Fitting an antibody to a VOC domain-containing protein

How does an antibody grip a surface where positive, negative and greasy side chains sit next to one another? This site on a VOC domain-containing protein presents arginine, glutamate and leucine in a row. Burying a leucine is generally favorable, but covering a charge means replacing the water around it with suitable partners.

The target sequence: MRLRQIVIDSNDPGRLVRFWAELLGAEPVHRELGWAHVDTPGGVRMSFQPVPERKDVKNRLHLDFEADDIEAAVVRAVSLGASREGVVVTDGQGSFQVMRDPEGNEFCFVH

The starting antibody Fv: VH: EVQLVQSGAEVKKPGASVKVSCKASGYTFTKSYVYWVRQAPGQGLEWIGEIDFGEGEKNFNEKFKSRATLTVDTSTSTAYLELSSLRSEDTAVYYCARYTEKTYWGQGTLVTVSS VL: DIQMTQSPSSLSASVGDRVTITCKASQNKVPAVAWFQQKPGKAPKGLIRSTNKLESGVPSRFSGSGSGTDFTLTISSLQPEDFATYYCQQYNDYISTFGQGTKVEIK

A model of the two together, with the target as the first chain:
Amino acid sequence: MRLRQIVIDSNDPGRLVRFWAELLGAEPVHRELGWAHVDTPGGVRMSFQPVPERKDVKNRLHLDFEADDIEAAVVRAVSLGASREGVVVTDGQGSFQVMRDPEGNEFCFVH
Amino acid sequence: EVQLVQSGAEVKKPGASVKVSCKASGYTFTKSYVYWVRQAPGQGLEWIGEIDFGEGEKNFNEKFKSRATLTVDTSTSTAYLELSSLRSEDTAVYYCARYTEKTYWGQGTLVTVSS
Amino acid sequence: DIQMTQSPSSLSASVGDRVTITCKASQNKVPAVAWFQQKPGKAPKGLIRSTNKLESGVPSRFSGSGSGTDFTLTISSLQPEDFATYYCQQYNDYISTFGQGTKVEIK
Repeated sequence: MRLRQIVIDSNDPGRLVRFWAELLGAEPVHRELGWAHVDTPGGVRMSFQPVPERKDVKNRLHLDFEADDIEAAVVRAVSLGASREGVVVTDGQGSFQVMRDPEGNEFCFVH
Repeated sequence: EVQLVQSGAEVKKPGASVKVSCKASGYTFTKSYVYWVRQAPGQGLEWIGEIDFGEGEKNFNEKFKSRATLTVDTSTSTAYLELSSLRSEDTAVYYCARYTEKTYWGQGTLVTVSS
Repeated sequence: DIQMTQSPSSLSASVGDRVTITCKASQNKVPAVAWFQQKPGKAPKGLIRSTNKLESGVPSRFSGSGSGTDFTLTISSLQPEDFATYYCQQYNDYISTFGQGTKVEIK
């Protein structure tokens, strides 16, 4: 079997897909009833599903995006509407920075 | 403002094929799917399928998958639905639609299938 | 395959009435629905997206709600221009389906 896509619930898929498309250097695609997607450079599709309910607990699934320069990635993501949570953490496996997308979904830049 | 302009009404015999065009006009940055819906006289809306107006990815209602062909011509901003092996129950108004910030509909194309 | 069943199939109402139309999904796999209005001889017009978000230019007397398998379109005070047929639509896993429609007629 093959991972076909990751589906992310969104209150505004049009806005959220533009954030992720800009961040990843990909093109947003709009689908019926407000669905949208971006095909990531790594070959996995990120789809945004319109839902009425808001996020109210932290993610149980976290996406990690490899970044050569975490601070540069953070600055760019914030300019696009993300926020950083905490500081860069360095451990024996490397460095990471927790981020939130414009709808508050946690993800990480990792190095 | 986006407008979707469809080809004119068609009259066909059973067993024939029909090809309906849907031309997008007006300004748009947004890449989107074009989808097709039909409505038989006095009946509700029935979804036929969709096509990506760029890469050509297609998805179909299983009912139509063997008889429907969806294509796009990006140079003219036109989408096409071709339905083969027509029957009298295929008599309907055929609509194209696109979603970007809202749903845009074509004006509809009446296809009549009669002996 | 997800089917959407609307209730009622038709109704008669007076100007000023509160009208409620329901749409029921055959499976709990529909995270959100859209609602459309259609007048005779015209293409459908979008009213509500994402269950409860009003489309631009749609009067505030229209509202939507619901979750799980049960979704509702409400017209708080029916106006003469609201006599039409209303459809719900869902889109899941690249496949879309419509409800069978609800005709709203003048009493």

All structures and binding effects here are computed, not measured, and may be mistaken. Numbering is sequential along each chain. Antibody residues carry VH or VL, and unlabelled residues belong to the target.

Round 1 tries VH T100S with VL P31S/Y94F, a variant predicted to bind less avidly than the start. Without its hydroxyl, VL F94 keeps its packing but loses hydrogen bonds to target Q5, R31 and R45. VL S31 gains one to Q49, apparently too little compensation, while VH S100 makes no lasting contact.

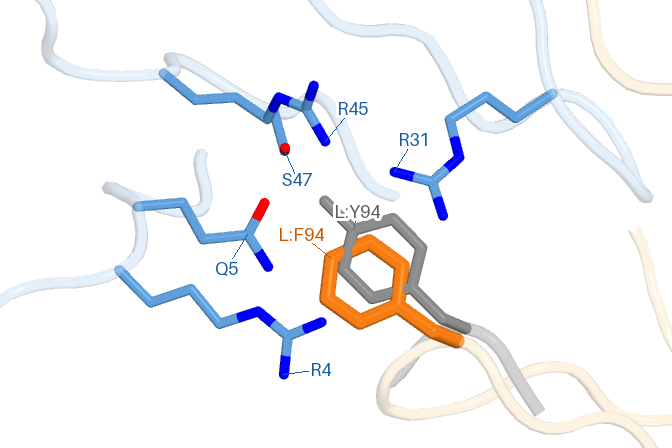
VL Y94F, with the old side chain gray, the new one orange, and target R4, Q5, R31 and R45 blue. These views use one predicted model apiece and draw its polar contacts as dashes; the text counts only contacts that most of the models share.

Once round 2 puts VH Y33L and VL S50A/Y91I into the starting sequence, predicted affinity is lower. VH L33 loses packing against V29 and H37 and a backbone hydrogen bond to H30. VL I91 still touches E32 and L33 but gives up R31 and W35. These losses probably outweigh VL A50 settling against P50.

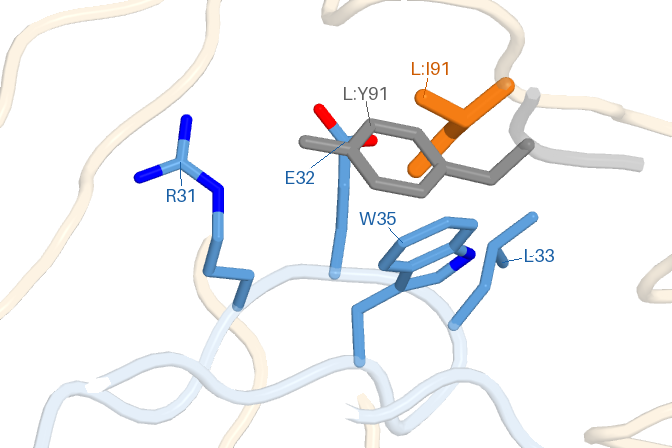
VL Y91I beside target R31, E32, L33 and W35.

Round 3 brings VL P31M/Y91S, which is predicted to hurt binding badly. VL P31 normally rests on Q49, and VL Y91 spans R31, E32, L33 and W35. Serine seems too small to replace that ring, though the variant cannot be placed reliably.

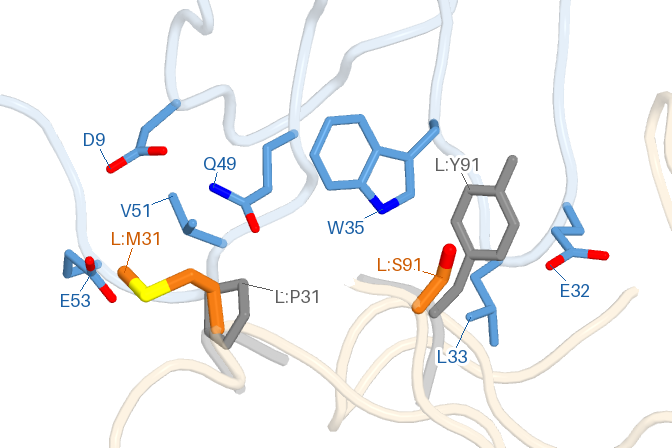
VL P31M/Y91S near target E32, L33, W35 and Q49.

In round 4, VH K31R with VL V30R/A32N outperforms the start in computed binding. VH R31 keeps the lysine's contacts and adds a salt bridge to E27. VL R30 pairs with D9, where valine had no steady partner, and VL N32 packs against P50. The added charge pairs plausibly help, and this becomes the best design so far.

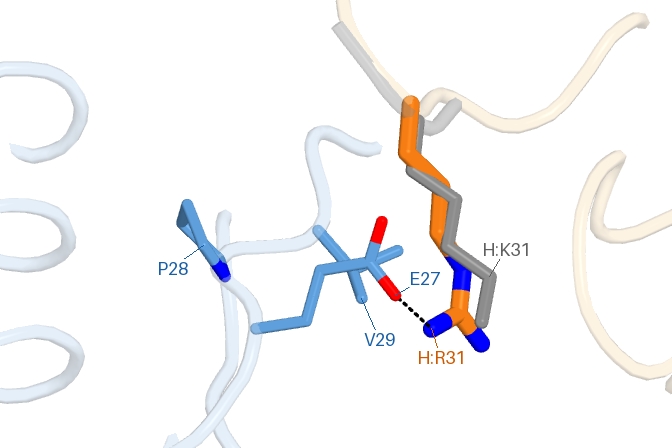
VH K31R beside target E27, P28 and V29.

After round 5's VL N32A/S50F/Y94D, modelled binding is better than that of the best design so far. Where serine only grazed the target, VL F50 lies against P13, G34 and P50, a patch suited to a nonpolar ring. VL D94 trades tyrosine's packing and hydrogen bonds for salt bridges to target R4 and R31, and the restored VL A32 retains P50. All three substitutions carry forward.

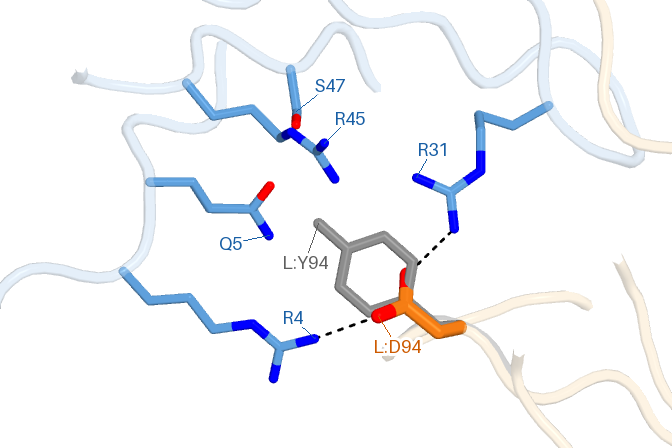
VL Y94D among target R4, Q5, R31 and R45.

When it comes to VH E57M with VL Y91I/N92G in round 6, predicted binding gets much worse. No dependable complex emerges. Methionine cannot keep VH E57's salt bridge to R45, and VL Y91's ring is gone, both likelier causes than losing VL N92's faint contacts.

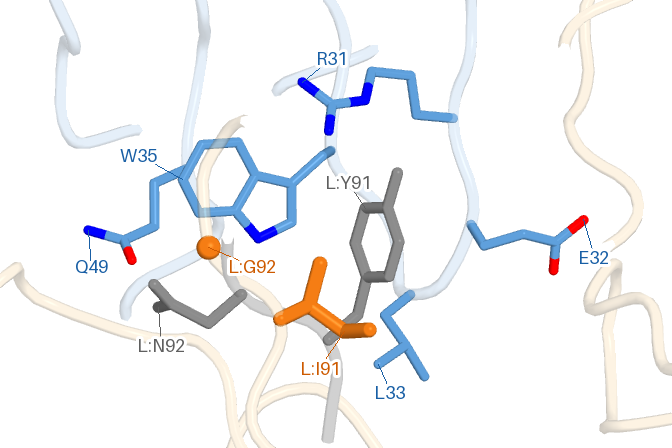
VL Y91I/N92G near target R31, L33, W35 and Q49.

The round 7 variant, VH Y33A/Y99V with VL Y91K, is expected to bind far less avidly than the best design so far. It removes three tyrosines that together cover most of target V29 through H37. Its placement is uncertain, but so much packing is presumably hard to replace.

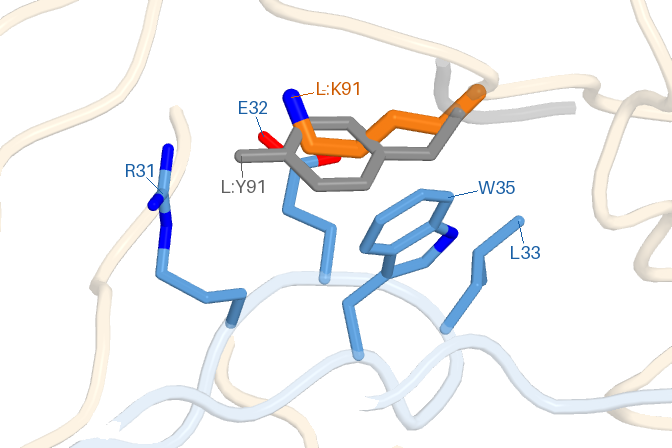
VL Y91K, laid onto the earlier design's pose, with target R31, E32, L33 and W35.

With VH R31Y and VL N52F/S96K in place for round 8, expected affinity is much lower. The geometry is unresolved, but tyrosine cannot form a salt bridge with E27, and lysine may be too long where VL S96 hydrogen-bonds to E32. VL N52 has only a glancing contact with P52 to lose.

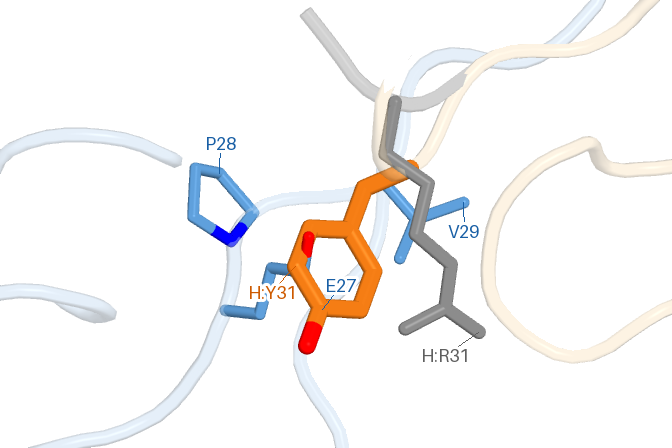
VH R31Y, overlaid on the earlier design's pose, with target E27, P28 and V29.

Consider round 9's VH Y99I with VL F50E. It sharply weakens predicted binding and leaves no trustworthy structure. VH Y99 normally covers E32, L33 and G34, while VL F50 covers the neighboring prolines, which probably offer little to a charged glutamate.

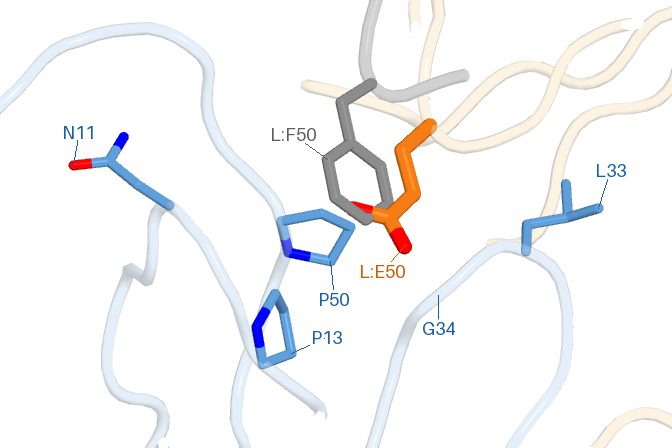
VL F50E beside target P13, G34 and P50.

Round 10's set, VH Y35N with VL Q90W/S96K, falls far behind the best design so far in computed binding. It replaces two partners of E32, VH Y35 and VL S96, and adds bulk where VL Q90 skims L33. Crowding is plausible, though there is no reliable complex to inspect.

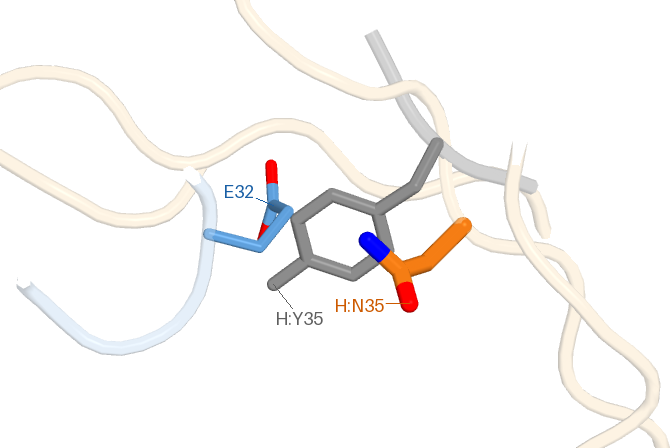
VH Y35N beside target E32.

Modelled binding after round 11's VH R31K/Y33V and VL N92R is far worse. Both VH positions keep their backbone bonds to H30, but VH K31 loses E27, and VH V33 loses V29 and H37. VL R92's new packing on W35 and hydrogen bond to Q49 apparently cannot compensate.

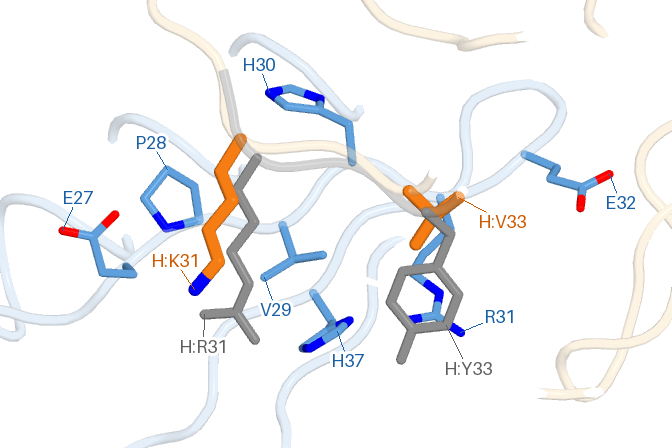
VH R31K/Y33V along target E27, V29, H30 and H37.

As for VH R31Y/T100N with VL Y91R in round 12, predicted binding drops steeply. The variant finds no convincing fit. Giving up the E27 salt bridge and putting an arginine near target R31 could both cost more than changing VH T100, which only brushes H30.

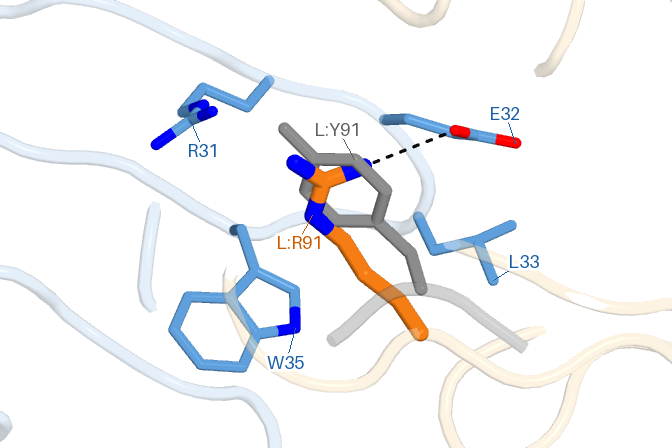
VL Y91R beside target R31, E32, L33 and W35.

Round 13's variant, VH Y33F/T100N with VL Y91W, is predicted to bind much less avidly than the best design so far. VL W91 preserves the packing but loses hydrogen bonds to target R31 and W35. VH F33 loses H37, and VH N100 has no steady partner. Although VL D93 gains a bond to Q5, aromatic character alone seems insufficient here.

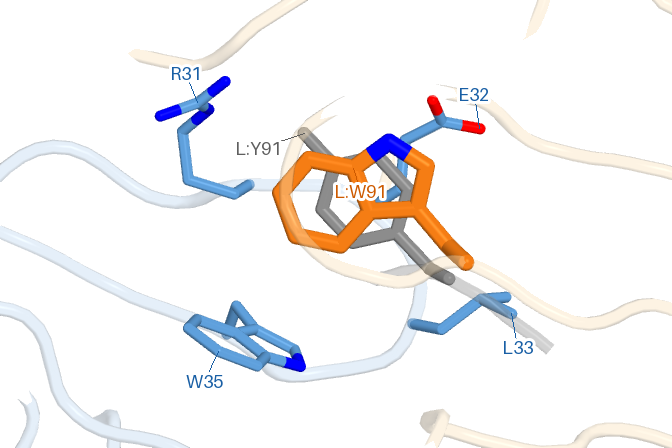
VL Y91W against target R31, E32, L33 and W35.

Once round 14 introduces VH R31Y/Y99R, affinity is expected to be far lower. The likely costs are the E27 salt bridge and the ring covering E32, L33 and G34, although the new contacts cannot be assigned.

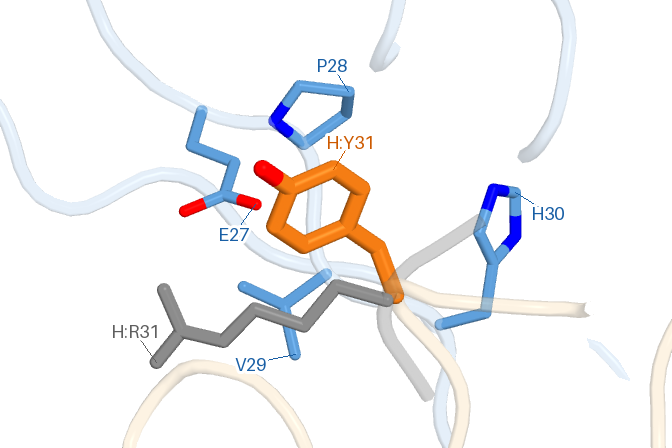
VH R31Y, placed on the earlier design's pose, with target E27, V29 and H30.

Take VL A34F/K53Q in round 15. It hurts predicted binding. VL F34 touches L33 as alanine does, but VL Q89 loses its hydrogen bond to E32 and VL F50 leaves P13, suggesting crowding. VL Q53 also lacks the lysine's bond to the N11 backbone.

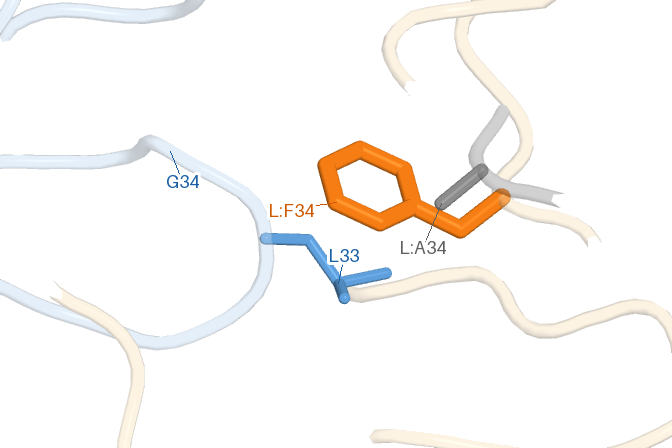
VL A34F beside target L33 and G34.

In round 16, VH T100D with VL D93G beats the best design so far in computed binding, and both are kept. Where aspartate had no stable contact, VL G93 hydrogen-bonds through its backbone to target R31, perhaps helped by glycine's flexibility. VH D100 has no steady partner, but VH F29 now packs on H30, and VH S32 swaps packing there for a bond to its backbone. The gain comes despite VH Y99 leaving E32 and VL D94 losing its bridge to target R31.

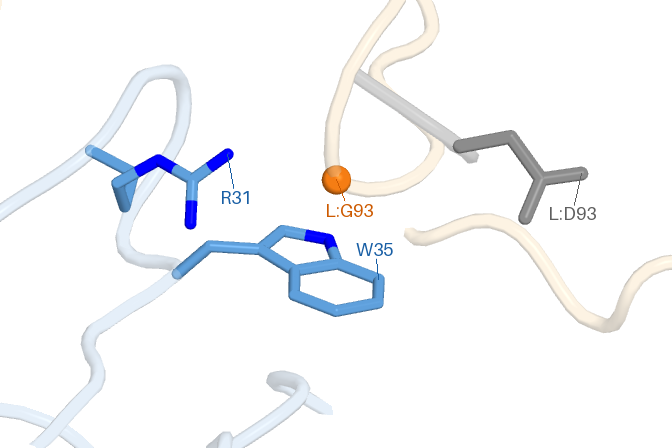
VL D93G near target R31 and W35.

After round 17's VH T30H with VL K29L/A34I, modelled binding is worse than that of the best design so far. The histidine packs on target H30, and VL L29 remains marginal. VL I34 still meets L33, but VL Q89 and VL S96 both lose hydrogen bonds to E32, again suggesting that bulk here disturbs the neighbors.

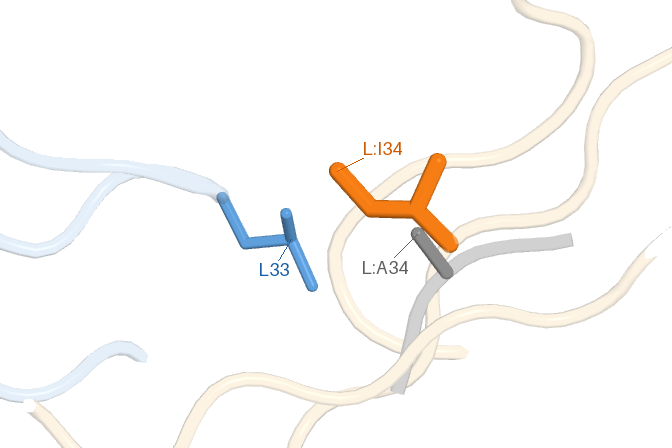
VL A34I beside target L33.

The best design overall comes from round 16 and carries VH K31R/T100D and VL V30R/S50F/D93G/Y94D. It is predicted to bind far better than the start, with moderate confidence in its interface.

Its sequence: VH: EVQLVQSGAEVKKPGASVKVSCKASGYTFTRSYVYWVRQAPGQGLEWIGEIDFGEGEKNFNEKFKSRATLTVDTSTSTAYLELSSLRSEDTAVYYCARYDEKTYWGQGTLVTVSS VL: DIQMTQSPSSLSASVGDRVTITCKASQNKRPAVAWFQQKPGKAPKGLIRFTNKLESGVPSRFSGSGSGTDFTLTISSLQPEDFATYYCQQYNGDISTFGQGTKVEIK

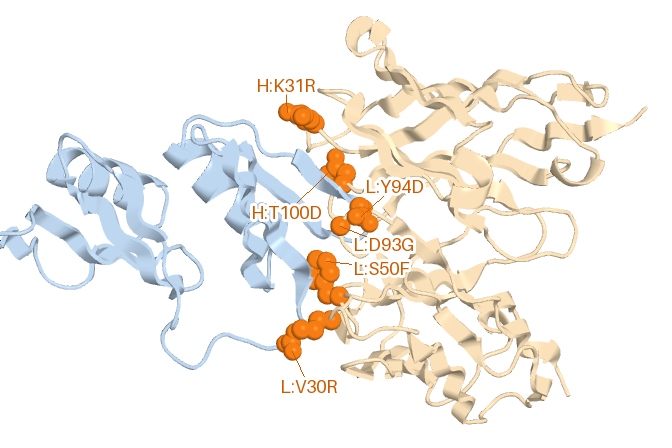
The final complex, with the target pale blue, the antibody pale orange and side chains changed from the start as orange spheres.

The predictions favor tyrosines around target V29 through H37, at VL Y91, VH Y33 and VH Y99. Every variant replacing one fares worse, even with another aromatic, although no substitution is tested alone. They also favor neutral hydrogen-bond donors for E32 (VH W47, VL Q89 and VL S96) and a small VL A34 beside L33.

Around that core, the favored design has VH R31 pairing with E27, VH E57 with R45, a nonpolar VL F50 on the prolines, and the VL G93 backbone meeting target R31. Other charge pairs look less settled: VL R30 ends up with E53 instead of D9, and VL D94's bridges do not persist. On these predictions, avoid stripping out the central tyrosines, putting charge on the proline patch, or adding bulk around E32 and L33.